# Minibinder swaps against L-rhamnose mutarotase

The target was L-rhamnose mutarotase from Gammaproteobacteria, possibly a single domain of it.

Target sequence: MSQTQQYCLILTLRDDAELIRQYDEYHQAGNVWPEVIKNICESGILDMQIYRHGEILVLLITASELFSFENMALRDRNNPKVVEWEQLMNRFHAVDDMTTTHKKWNVAKNVFDLKQHLISKG

Starting binder: NRNGRPPAEDLSPRERRAQEAIDRNLLRLYDALLRYALRNPSVTREEVRELERDVEEFIRDLREDGYYDIYREMRGIYEDFRRRYYQ

Predicted structure:
């Protein structure tokens, strides 16, 4: 089994029931653009899930040990379809109170991992 | 370019397995896209040609980079698609 890395990211949607419904619809199977899925795979992401509770999104990533956020950011900005998809998704993201720009995904801090408490030697 | 698929011979066994996991997902994506094109007349001929170019590039890269098991599997999937689509 290859080693994998896990990440959790948080994002807030606009608190608007219709926009939230549309966000859910865009992410149903068959609605996400194939070029976006291809880019996710090529970035070294092995699995990805988005959970929503109200306007709060939780993104869970399982990534290959070859993955880095830096490489993904480079790929994203050089892929016109990914740029277009991200611009579309910005319509749903809450606005930052201080800058009036759309909020971006933020990496959540891992504050508890049960496995670390069960290992007697690394 | 360091962002491309590294040759398998340049990777440790562990790194090679990590790259193969990535390539397995790409194979699954292309298999799904090829099957969709077979079932849906709304997929235009130009869209099929674009997909074929992408798949052919993937197949060539797998072979050139030494990922022979996935190469053979993807080639089989693509050859089956070609037989069905152009019959």
């Amino acid at each position: 089994m290859s080693q994998t890395q896990q990440y959790c990211l948080i994002l807030t949607l606009r608190d608007d029931a219709e926009l939230i419904r549309q966000y859910d619809e865009y992410h149903q199977a068959g609605n996400v653009w194939p070029e976006v899925i291809k880019n996710i795979c090529e970035s070294g992401i092995l699995d990805m899930q988005i959970y929503r509770h109200g306007e709060i999104l939780v993104l869970l990533i399982t990534a290959s040990e070859l993955f880095s956020f830096e490489n993904m950011a480079l790929r994203d900005r050089n892929n016109p379809k990914v740029v277009e998809w991200e611009q579309l998704m910005n319509r749903f993201h809450a606005v930052d109170d201080m800058t009036t720009t759309h909020k971006k995904w933020n990496v959540a801090k891992n504050v508890f991992d049960l496995k670390q408490h069960l290992i007697s030697k690394g | 370019n360091r962002n491309g698929r590294p040759p398998a011979e340049d990777l440790s066994p562990r790194e090679r397995r990590a790259q193969e996991a990535i390539d397995r997902n790409l194979l699954r994506l292309y298999d799904a896209l090829l099957r969709y094109a077979l079932r849906n007349p709304s997929v235009t001929r130009e869209e099929v040609r674009e997909l074929e170019r992408d798949v052919e590039e993937f197949i060539r890269d797998l072979r050139e980079d030494g990922y022979y098991d996935i190469y053979r599997e993807m080639r089989g999937i693509y050859e089956d698609f070609r037989r069905r689509y152009y019959q």

All structures were modelled, and every binding outcome was predicted from those models rather than measured.

## The N-terminal loop and helix 1

Trial 1 combined N3→L, R14→S and N25→Y in the binder. N3 had grazed target R75, R14 had packed on target Q3 and formed a salt bridge with E65, and N25 had hydrogen-bonded to the target's L46 backbone. The result was a predicted loss. L3 made a backbone hydrogen bond to R75, and Y25 kept its bond and added packing, but S14 offered E65 only a hydrogen bond. Losing the charge pair may have outweighed the additions.

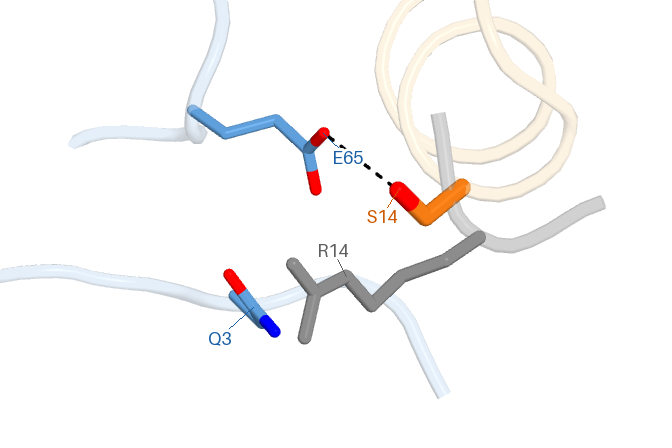
R14→S near target Q3 and E65, with the old side chain gray, the new one orange and target residues blue. Throughout, dashed lines are the polar contacts of just the one model drawn; a bond that most other predictions lack is treated as absent in the text.

Trial 2 tried N3→H, A21→L and Y30→F. A21 had rested on target L46, while N3 and Y30 had brushed target R75 and K38, respectively. Predicted affinity was essentially unchanged, so the parent sequence stayed. H3 made a backbone hydrogen bond to R75, L21 packed on L46 and F30 on K38, with no net benefit.

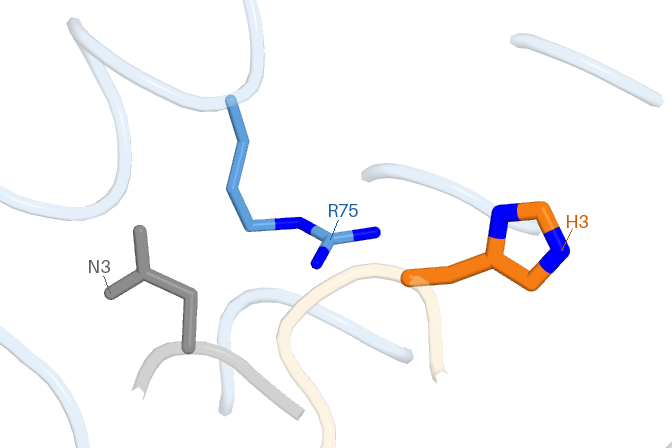
N3→H beside target R75, with the old binder overlaid on the new pose.

## Helix 1 along the target's P34 helix

Trial 3 paired L29→F with L33→E. L29 had packed on target I37 and K38, and L33 on target P34. Predicted affinity increased, and this became the parent sequence. F29 reached all three residues, E33 kept the P34 contact, and D54 in binder helix 2 gained a salt bridge to K38. The broad ring probably covered this nonpolar patch better, although neither swap was tested alone.

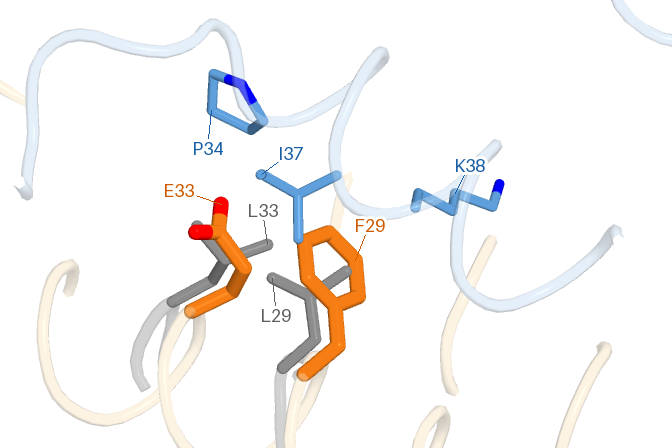
L29→F and L33→E against target P34, I37 and K38.

Trial 4 made F29→L, P41→V and R45→E. F29 had spanned target P34, I37 and K38, while the other two had no stable target contact. The set was expected to hurt. Both L29 and E33 lost P34, and binder E50 sat near the like-charged target E35. That supported a role for the ring, though repulsion may have contributed.

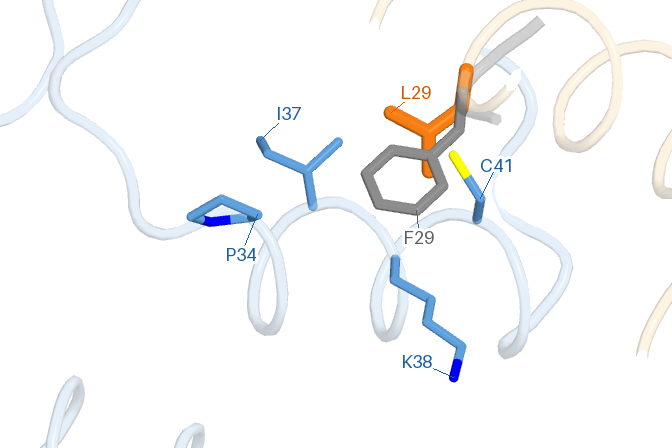
F29→L beside target P34, I37, K38 and C41.

Trial 5 changed only I22→R, where isoleucine had nestled against target G44, S64 and L66. Predicted affinity fell sharply. The arginine hydrogen-bonded to the target's E42 backbone and packed on E42 and G44, but left S64 and L66, and binder R14 lost its salt bridge. A long, charged side chain apparently could not replace compact hydrophobic packing here.

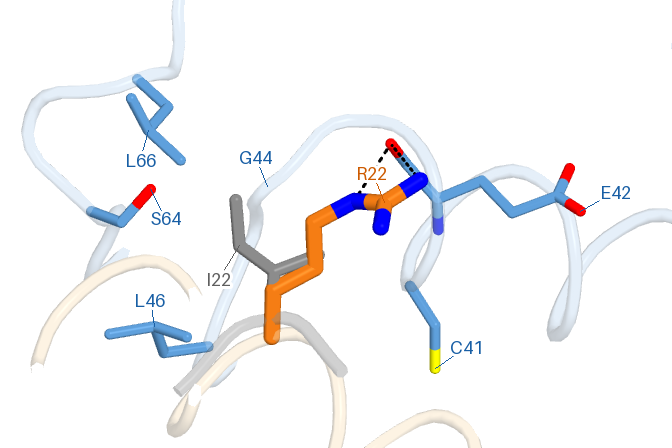
I22→R among target E42, G44, S64 and L66.

Trial 6 brought together F29→E, E33→W and D54→Q. F29 had covered target P34, I37 and K38, E33 had touched P34, and D54 had paired with K38. A large predicted loss followed, with no reliable bound structure. Removing both the ring and the salt bridge plausibly undermined this end of the interface.

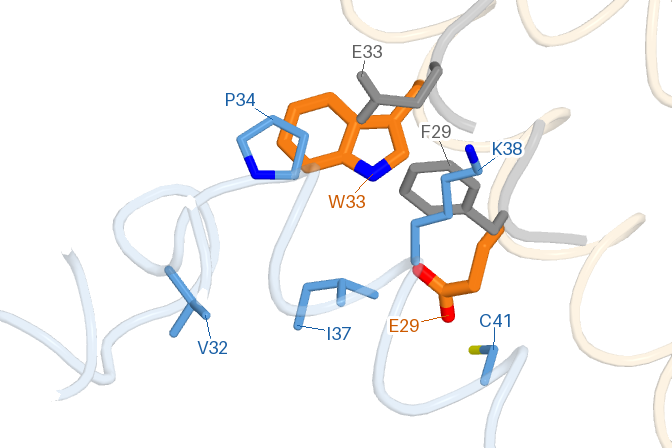
F29→E and E33→W near target P34, I37 and K38.

Trial 7 used F29→D and Y30→Q, replacing the ring on target P34, I37 and K38 and a tyrosine that had skimmed K38. These swaps were expected to hurt badly. The binder's placement was again uncertain. A short carboxylate likely suited the nonpolar patch poorly, even with a lysine nearby, but Y30→Q could also have mattered.

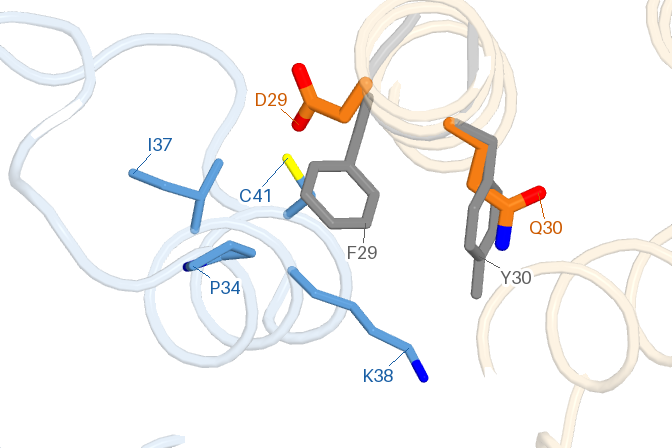
F29→D and Y30→Q near target P34, I37 and K38, with the variant overlaid on the earlier pose.

## Helix 1 near target L46 and E65

Trial 8 introduced E15→Q, A21→E and L26→I. E15 had lightly touched target E65 and L66, A21 had packed on target L46, and L26 on target C41 and E42. This gave a predicted gain, and all three entered the parent sequence. E21 reached the target's N-terminus, packing on M1 and S2 and hydrogen-bonding to both the side chain and backbone of S2. Q15 and I26 kept their predecessors' contacts. The new bonds were the most visible explanation, though removing a negative charge near E65 may also have helped.

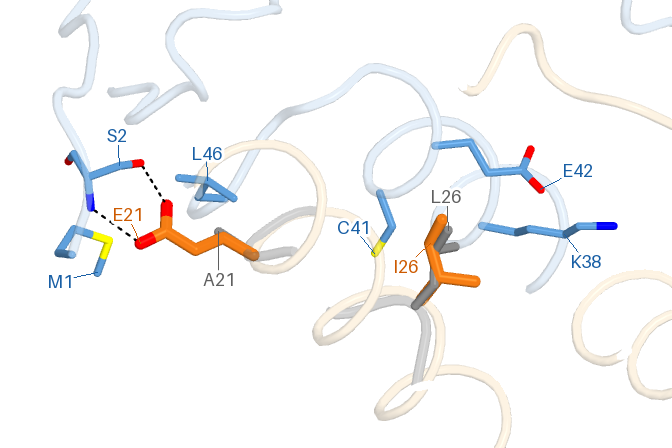
L26→I and A21→E with target M1, S2, C41, E42 and L46.

Trial 9 tested E21→Y, N25→E and E33→T. E21 had bonded to target S2, N25 to the target's L46 backbone, and E33 had rested on target P34. Predicted affinity decreased steeply, and no dependable pose emerged. Disturbing two hydrogen-bonding sites at once was a plausible cause; glutamate, unlike asparagine, normally cannot donate a side-chain hydrogen bond.

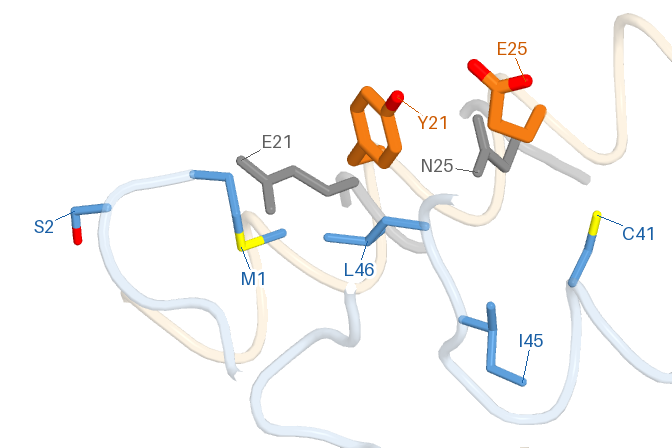
E21→Y and N25→E near target M1, S2 and L46.

Trial 10 was the single swap A18→E, at an alanine tucked against target E65 and L66. The predicted loss was large. E18 packed on target S64 and bonded to the E65 backbone, but sat near E65's negative charge. Binder Q19, E21 and I22 each lost a contact, suggesting crowding as well as repulsion.

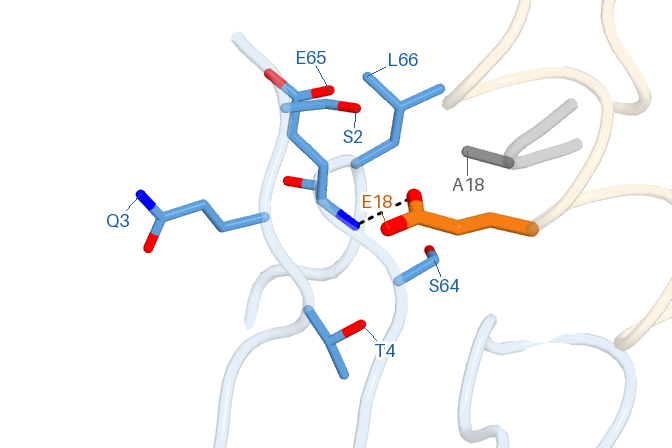
A18→E beside target S64, E65 and L66.

Trial 11 combined E21→H, N25→W and E33→P, whose original residues had contacted target S2, the L46 backbone and P34, respectively. Modelled affinity dropped heavily. With no trustworthy pose, the cause stayed open: lost hydrogen bonds, tryptophan's bulk and a proline within helix 1 were all candidates.

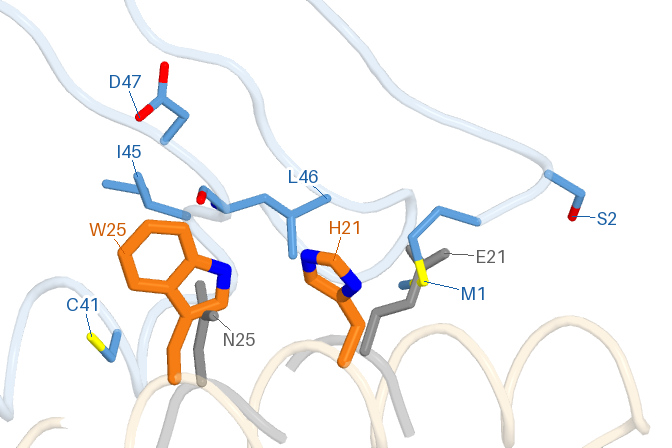
E21→H and N25→W near target M1, S2 and L46.

Trial 12 paired A18→V with E33→R. A18 had sat against target E65 and L66, and E33 against target P34. The pair produced a large predicted loss. Both replacements kept those contacts, yet binder R14 lost packing on E65, I22 lost target S64, and Y30 lost a hydrogen bond to target K38. Even valine may have been too big at position 18, although R33 could have shared the blame.

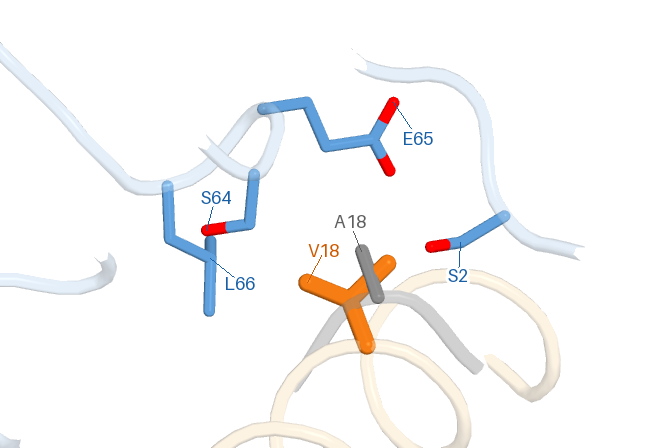
A18→V beside target S64, E65 and L66.

## Helix 2 and the contact face of helix 1

Trial 13 made D61→F in helix 2, where the aspartate had no lasting target contact. The swap was expected to help and was carried into the parent sequence. F61 made no steady contact either. Elsewhere, binder Q15 packed on target L66 and Y30 lost its hydrogen bond to target K38. The contacts did not explain the predicted gain; an effect on the binder's own fold was one possibility.

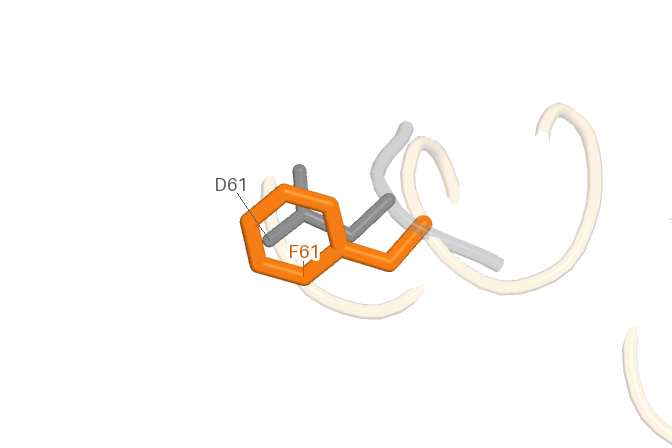
D61→F, with no target residue close enough to draw.

Trial 14 tried I22→Y and F29→E. I22 had packed on target G44, S64 and L66, and F29 on target P34, I37 and K38. Predicted affinity decreased greatly, and the complex could not be modelled with confidence. Altering both hydrophobic anchors, one with bulk and one with charge, probably left too little to seat the helix.

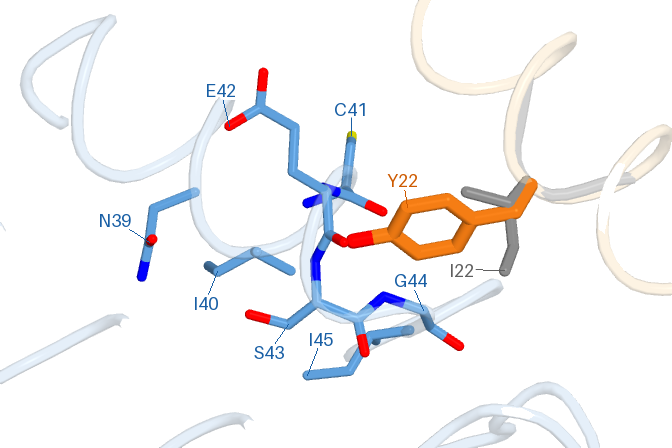
I22→Y near target C41, E42 and G44, with the variant overlaid on the earlier pose.

Trial 15 combined A18→I, at the contact with target E65 and L66, and F29→Y, at the contact with target P34, I37 and K38. The outcome was a large predicted loss. Both positions kept their packing, and Y29 added a hydrogen bond to the P34 backbone. However, binder R14 and I22 lost the same contacts as with V18, and E21 lost its bond to the target's S2 backbone. That pattern suggested crowding at position 18, leaving the tyrosine's own effect unresolved.

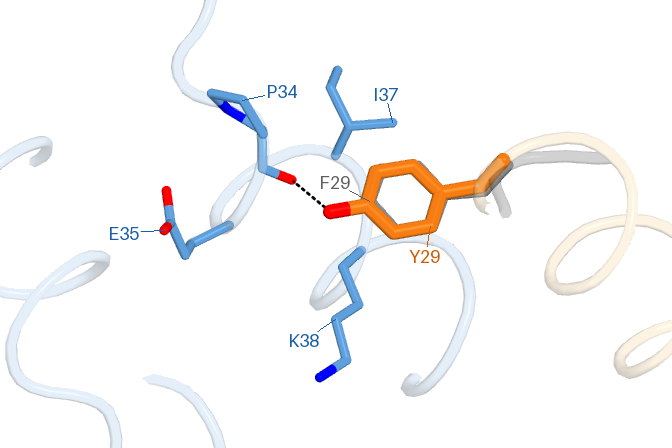
F29→Y against target P34, I37 and K38.

Trial 16 isolated Y30→Q, at a residue only loosely touching target K38 and E42. Predicted affinity fell a long way. Q30 still brushed K38, but binder D54 lost its salt bridge to that lysine and N3 lost its backbone bond to target R75. The ring may have helped organize its neighbors. This also meant that the predicted loss in trial 7 could not be pinned on position 29 alone.

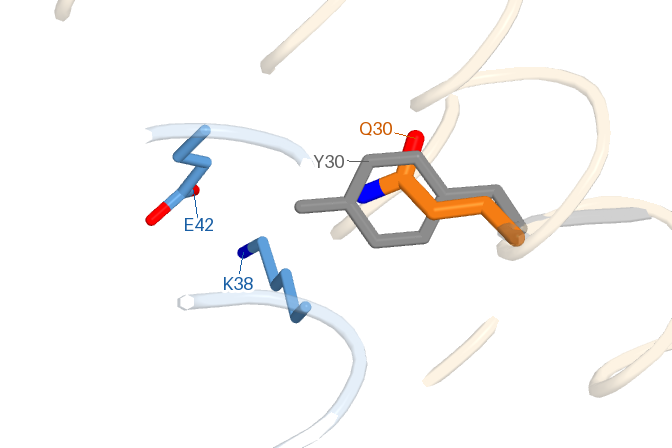
Y30→Q near target K38 and E42.

Trial 17 changed I26→T, where isoleucine had packed on target C41 and E42. Predicted affinity decreased. Threonine made only faint contact with either, probably because it was smaller and more polar.

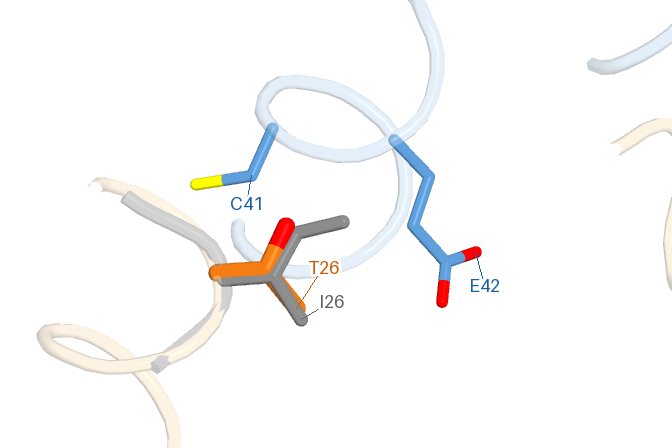
I26→T beside target C41 and E42.

Trial 18 made L11→Y, Y30→S and E33→S. L11 had no stable target contact, Y30 had grazed target K38 and E42, and E33 had packed on target P34. Together they were expected to hurt. Y11 just reached target L66, neither serine held a contact, and binder D54 touched K38 without its salt bridge. As with Q30, losing the ring seemed to unsettle that charge pair.

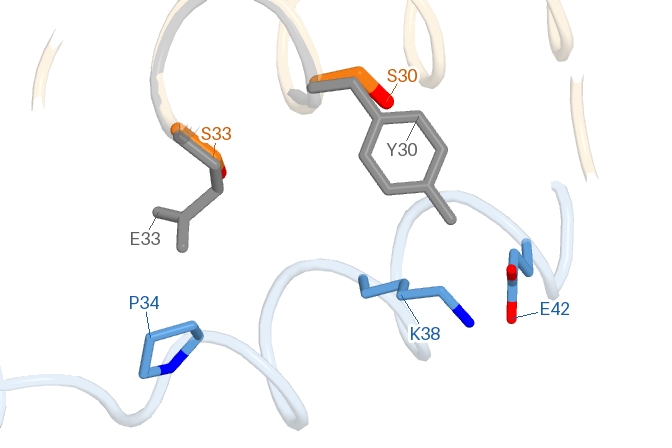
Y30→S and E33→S near target P34, K38 and E42.

## The whole interface

The best design came from trial 13 and carried E15→Q, A21→E, L26→I, L29→F, L33→E and D61→F. It showed a large predicted gain over the start, with a confidently modelled interface.

Final binder: NRNGRPPAEDLSPRQRRAQEEIDRNILRFYDAELRYALRNPSVTREEVRELERDVEEFIRFLREDGYYDIYREMRGIYEDFRRRYYQ

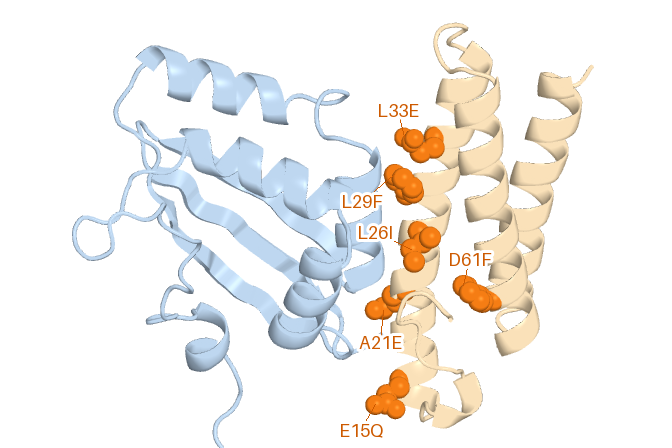
The final complex, with the target pale blue, the binder pale orange and side chains that differ from the start as orange spheres.

The predictions favored a hydrophobic stripe along binder helix 1: compact I22 on target G44, S64 and L66, a nonpolar side chain such as I26 on target C41 and E42, and aromatic F29 across target P34, I37 and K38. They also favored tiny A18 against target E65 and L66, and a ring at binder position 30.

Around that stripe, the favored designs paired R14 with target E65, E21 with target S2, N25 with the target's L46 backbone and D54 with target K38, though no single swap tested these residues. F61 was favored for reasons the contacts did not reveal.

The predictions argued against larger residues at binder position 18, arginine at 22, threonine at 26, acids at 29 and glutamine or serine at 30. Extra hydrogen bonds did not rescue designs that disturbed the existing packing or salt bridges.